# Substitutions in a nanobody designed against a flavin reductase

The target was a Micromonospora protein annotated as a flavin reductase, possibly a single domain of it. The binding site lay mostly on helices, with a few loop residues, and combined nonpolar patches with polar and charged side chains.

Target sequence: MPRYRPHVAARPSWRCRVCGVAWPCSPARLALLGEYRHDRTALLIYLGTLLHEAMTDLAGLSERASPPSRPGGREAPGELSHRFLTWAKARDS

Starting nanobody (VHH) sequence: EVQLVESGGGVVQPGGSLRLSCAASGFSISDSLLYWYRQAAGIERELIASIFIFGKTLYVDSVKGRFTISRDNSENTMYLQMNSLRAEDTGLYYCAAIDLTLDRPGAMYWGQGTLVTVSS

Computed backbone of the complex, before any changes:
């Protein structure tokens, strides 16, 4: 079993370099929750920074692409915001 | 009760200037990601400028050097200064916010839009 590499986003696609799925993947989310367990506000600010970059990167990809048929190649801003931030809500205790 | 209200749109000649405002209520823009989008007829809404909580700004190439996004946290208002306007800048301009600190992080709010017409 190989040692896993850090689950970080590839740019400009924002897919996990390990899993290949949309970042943040489940392992990345768990690692971030653990790392920021004592300061969830800092986690949200950090994720907001990444979301800001992702929105501009993915807008750039869409701008360059010819208009092929697009079976969900484009993520709506609200979907991207939800993907980056909603899972990081304050923990219920 | 979150609300964004754009103002400042109008008719202007090519080469002219307009300043758009986006007044927020029900949340603080100081902890939000803020955006300007525009939508021309027959085209999907496009991101044109953004400003982050520490003042970092990003612009799409078509407006870079002509448009300036800014914010005034004490007035809870974001602005878009548009200079050297061109016919292709005609469209509905929307402000948007993503709140990082409310109990619904990642909620995205939109204004109703303000119309900018650049006509020659």
């Amino acid at each position: 079993m190989p040692r896993y590499r850090p689950h970080v986003a590839a740019r400009p696609s924002w897919r996990c370099r390990v899993c290949g799925v949309a970042w943040p993947c489940s392992p990345a989310r768990l690692a971030l929750l653990g790392e920021y367990r004592h300061d969830r506000t800092a986690l949200l600010i950090y994720l907001g920074t990444l979301l800001h970059e992702a929105m501009t990167d993915l807008a750039g990809l869409s701008e360059r692409a010819s208009p092929p048929s697009r079976p969900g190649g484009r993520e709506a801003p609200g979907e991207l915001s939800h993907r980056f931030l909603t899972w990081a809500k304050a923990r219920d205790s | 009760e979150v609300q964004l209200v754009e103002s400042g749109g109008g008719v202007v000649q090519p080469g002219g200037s307009l300043r758009l405002s986006c007044a927020a209520s029900g949340f603080s823009i100081s902890d939000s990601l803020l955006y300007w989008y525009r939508q021309a007829a027959g085209i999907e809404r496009e991101l044109i400028a953004s400003i982050f909580i520490f003042g970092k700004t990003l612009y799409v190439d078509s407006v870079k050097g002509r448009f300036t996004i800014s914010r005034d946290n004490s007035e809870n208002t974001m602005y878009l200064q548009m200079n050297s306007l061109r016919a292709e800048d005609t469209g509905l301009y929307y402000c948007a916010a993503i709140d990082l600190t409310l109990d619904r992080p990642g909620a995205m709010y939109w204004g109703q839009g303000t119309l900018v017409t650049v006509s020659s």

All structures and effects on binding were computed rather than measured. Residues are numbered sequentially along each chain, not by an antibody scheme. Each variant was made from, and compared with, the parent sequence, meaning the best design up to that point.

1. S50L, in CDR2, was predicted to impair binding. The serine had donated or accepted a hydrogen bond at target H52, and with leucine the nanobody could not be placed reliably. Leucine is larger and has no hydroxyl, so crowding and the missing bond may both have contributed. S50 was kept.

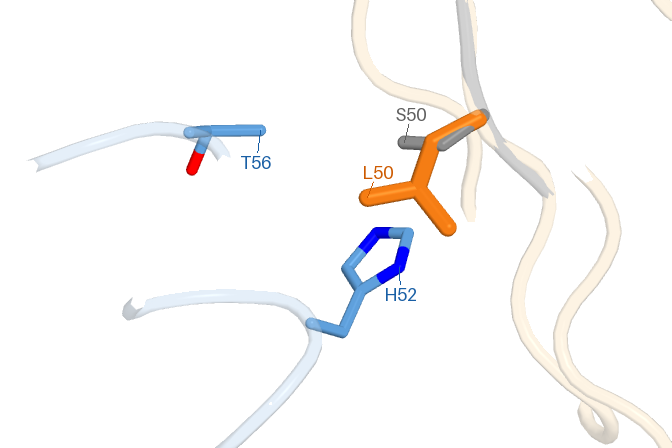
S50L overlaid on the parent pose near target H52 and T56, with the old side chain gray, the new one orange and target residues blue. Only one of the repeated predictions is pictured each time, with dashes for its possible hydrogen bonds; only those that persist from model to model count as bonds in the text.

2. The CDR3 variant L100F was expected to be a weaker binder and was set aside. Leucine had rested against target G48 and L85, whereas the variant had no dependable binding geometry. Both side chains are hydrophobic, which suggested that the size or shape of the ring was the difficulty.

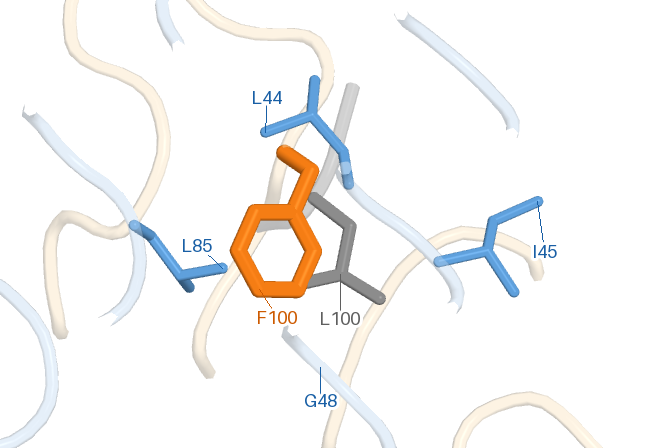
L100F overlaid on the parent pose, with target L44, I45, G48 and L85.

3. With L33Y, in CDR1, the modelled interface deteriorated. Leucine had covered target G48 and L51. A glycine leaves a helix surface open to close approach, and the longer, more polar tyrosine may have fitted there poorly, although its position was uncertain. The leucine stayed.

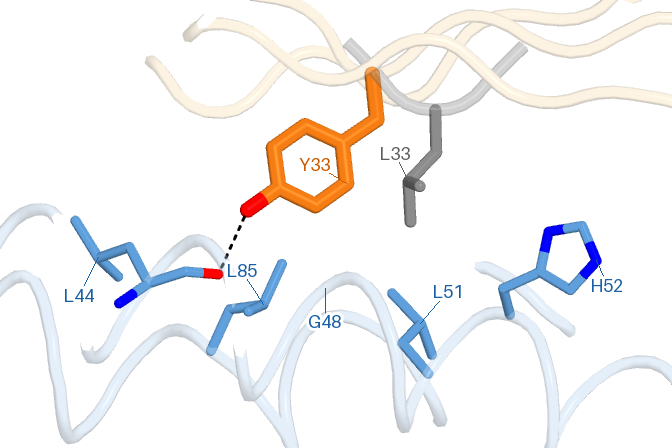
L33Y among target L44, G48, L51, H52 and L85.

4. S50R came out behind in the prediction and was discarded. The serine's hydrogen bond to target H52 gave way to a poorly defined complex. Arginine can form hydrogen bonds and leucine's side chain cannot, so their shared bulk was a plausible common cause.

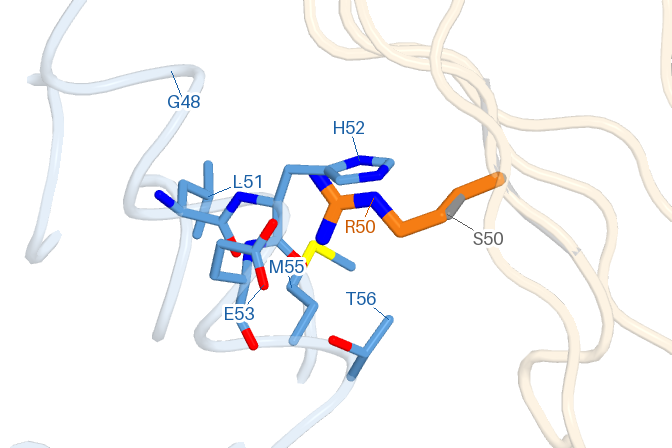
S50R superimposed on the parent pose, near target H52, E53, M55 and T56.

5. M108D, in CDR3, was predicted to bind worse. Methionine had lain against target P77, and no trustworthy arrangement emerged with aspartate. A short, charged side chain is costly to remove from water and probably made a poor partner for the nonpolar proline ring. The parent sequence was unchanged.

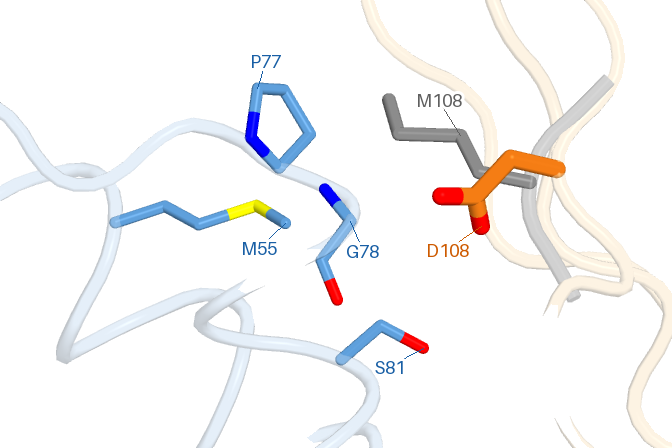
M108D beside target M55, P77, G78 and S81.

6. L58K, in CDR2, was predicted to improve binding. Lysine preserved the leucine's contacts with target H52 and T56 and added a salt bridge to target E53. That pairing apparently outweighed two new like-charge approaches, of binder K58 to target R11 and binder E46 to target E63. This variant became the parent sequence.

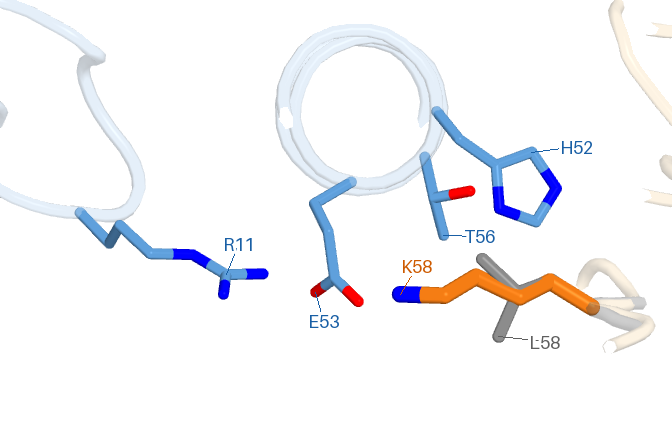
L58K with target R11, H52, E53 and T56.

7. The CDR1 substitution Y35R gave what was expected to be a much weaker binder. In the parent sequence, tyrosine lay against target H52 and M55, but the variant could not be positioned with confidence. A flexible, charged side chain presumably could not replace the broad aromatic surface. Y35 was retained.

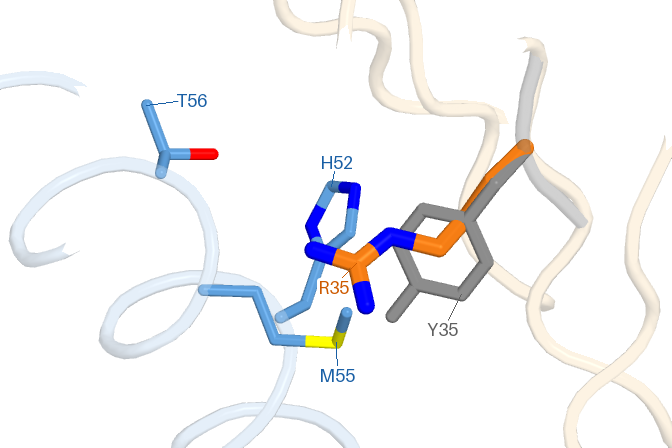
Y35R overlaid on the parent pose beside target H52, M55 and T56.

8. The modelled interface improved with M108L, which was carried forward. Leucine touched target P77 as methionine had. Elsewhere, binder K58 gained a hydrogen bond to target T56, and binder E46 was no longer close to target E63. Unlike aspartate, leucine kept the position hydrophobic, and it may have benefited from being less flexible than methionine.

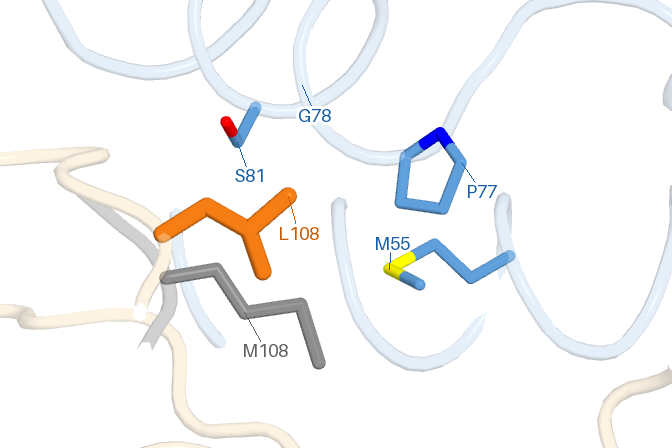
M108L near target M55, P77, G78 and S81.

9. L108P fell far behind in the prediction, so leucine remained. Its contact with target P77 had no reliable counterpart in the variant. Proline is also nonpolar, but it has a shorter reach and restricts the backbone, and either property could have disturbed this end of CDR3.

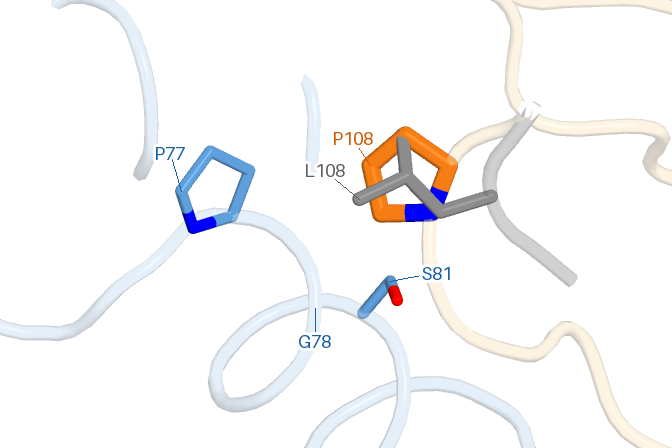
L108P superimposed on the parent pose, with target P77, G78 and S81.

10. Together, L100F and P105N were predicted to impair binding severely, and neither was kept. Binder L100 had contacted target G48 and L85, while binder P105 had contacted target L44, L85 and K89. The variant yielded no convincing complex. L100F had been unfavorable alone in an earlier background, but the asparagine's share could not be separated out.

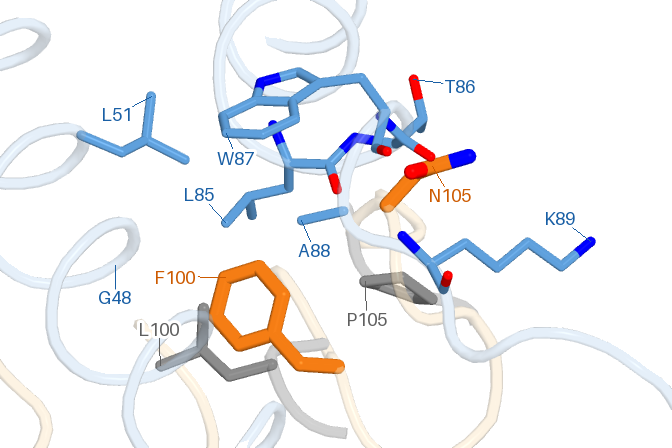
L100F and P105N overlaid on the parent pose, with target G48, L51 and L85 through K89.

11. P105A, in CDR3, was predicted to bind much better and entered the parent sequence. Alanine still met target L44 and K89, though not L85. Nearby, binder L102 lost its contact with target L44 but formed a backbone-to-backbone hydrogen bond with target A90, while binder K58 lost its bond to target T56. Removing the proline ring may have freed the loop to make the new main-chain pairing.

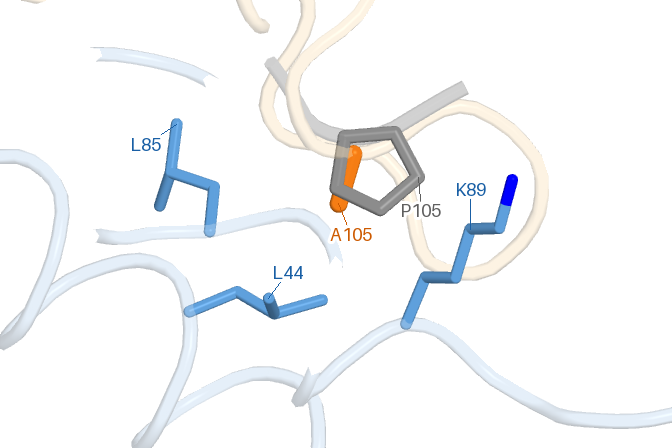
P105A beside target L44, L85 and K89.

12. The combination of F52E in CDR2 and D103E in CDR3 came out ahead in the prediction, and both were adopted. Phenylalanine had covered target G48, T49 and H52, of which glutamate retained only H52. Binder residue 103 merely grazed target K89 before and after. In the framework, binder L47 and V60 gained contact with target L61, and binder Y37 left target P77. Binder F54 also reached target T49. This redistribution may have helped, but neither substitution could be credited individually.

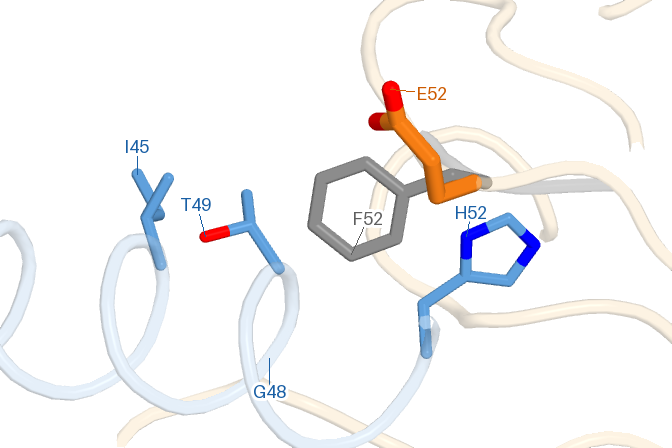
F52E with target I45, G48, T49 and H52.

13. The reversion K58L was expected to give a weaker binder. Leucine maintained the contacts with target H52 and T56 but lost both the packing and the salt bridge at target E53. This agreed with variant 6 and supported the inference that the charge pair was useful. Lysine stayed.

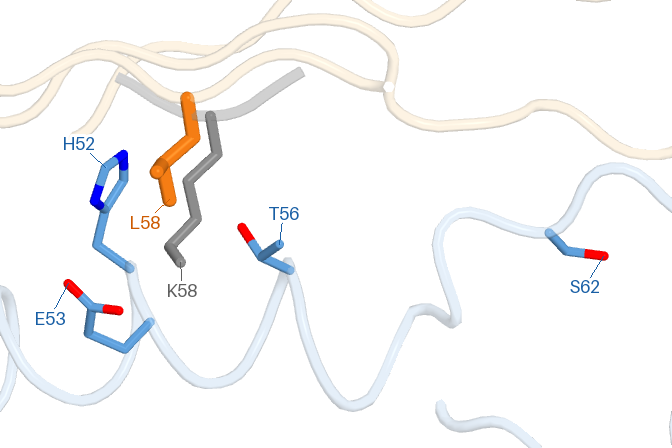
K58L near target H52, E53, T56 and S62.

14. When S50H and E52H were combined, the modelled interface deteriorated sharply. The histidine at binder position 50 hydrogen-bonded to target H52 and T56, the one at position 52 bonded to target T49, and both pressed against target H52. However, binder L47 and V60 lost target L61, and binder F54 lost target T49. The new bonds apparently did not repay the lost packing, although the two substitutions' effects were not separable. Both were dropped.

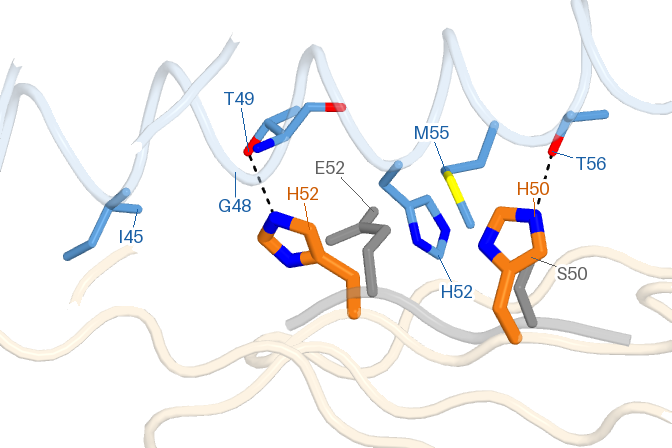
Binder substitutions S50H and E52H, with target T49, H52, M55 and T56.

15. S50T was predicted to bind worse and was not adopted. Threonine kept the hydrogen bond to target H52 and added packing against it, while binder K58 gained a hydrogen bond to target T56 and lost its packing against target E53. These contacts did not clearly explain the result, though an extra methyl group in a tight space would fit the other variants at this position.

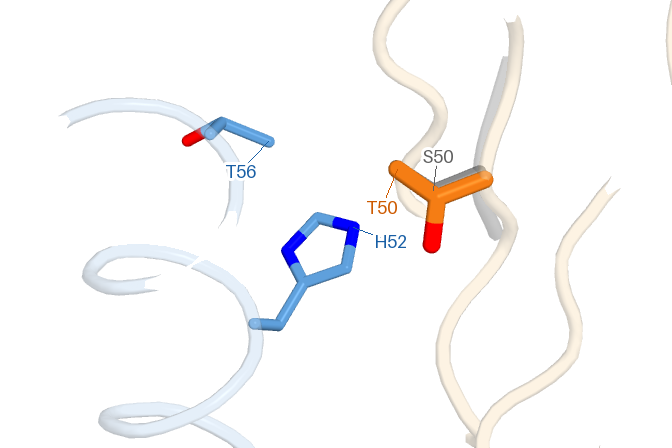
S50T beside target H52 and T56.

16. G106F, in CDR3, came out far behind in the prediction and was rejected. The glycine backbone had hydrogen-bonded to target S81. Phenylalanine instead lay against target L44, I45 and G48, and the nanobody shifted. Binder L33 moved from target G48 and L51 to target H52, which also gained packing and a hydrogen bond from binder Y35 but lost its bond to binder S50. The original arrangement probably had no room for the ring.

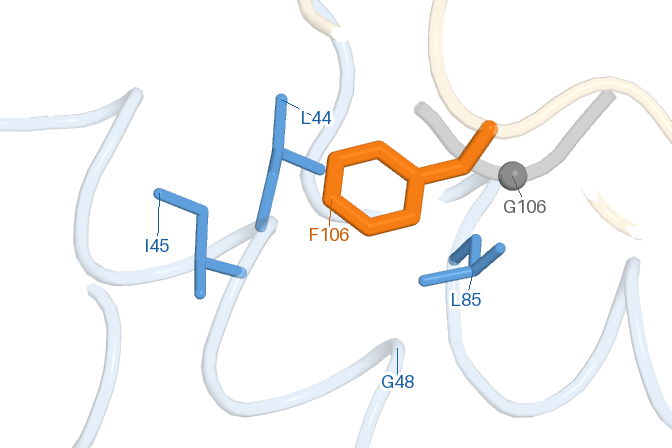
G106F with the parent nanobody overlaid on the variant's pose, near target L44, I45, G48 and L85.

The best design overall was variant 12, which carried F52E, L58K, D103E, P105A and M108L. It was expected to be a much stronger binder than the starting nanobody, and its interface was modelled with confidence.

Final sequence: EVQLVESGGGVVQPGGSLRLSCAASGFSISDSLLYWYRQAAGIERELIASIEIFGKTKYVDSVKGRFTISRDNSENTMYLQMNSLRAEDTGLYYCAAIDLTLERAGALYWGQGTLVTVSS

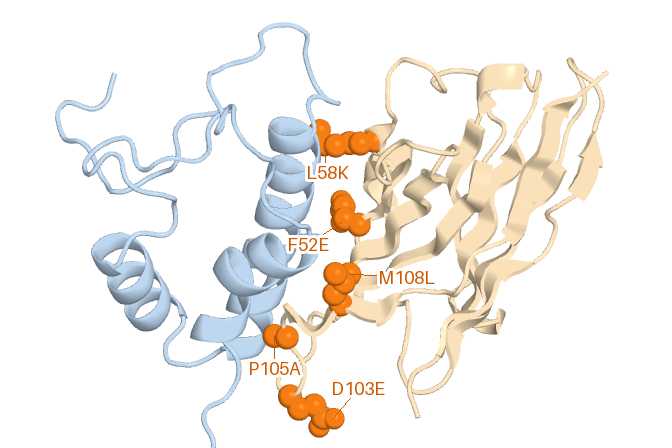
The whole final complex, with the target pale blue, the binder pale orange and side chains that differ from the start as orange spheres.

Taken together, the predictions favored a binder that met the target's nonpolar patches with moderately sized aliphatic side chains: L33 against target G48 and L51, L100 against target G48 and L85, and L108 against target P77. They preferred aromatic Y35 beside target M55, small S50 bonded to target H52, and a lysine at binder position 58 paired with target E53. In CDR3 they favored small residues, A105 and G106, accompanied by backbone hydrogen bonds from binder L102 to target A90 and from binder G106 to target S81. Binder E52 and E103 were supported only as a pair, and contacts such as those of binder I53, F54, K56 and I98 were never tested by substitution. The predictions disfavored extra bulk at binder positions 50 and 106, aromatic rings at 33 and 100, arginine at 35, and aspartate or proline at 108.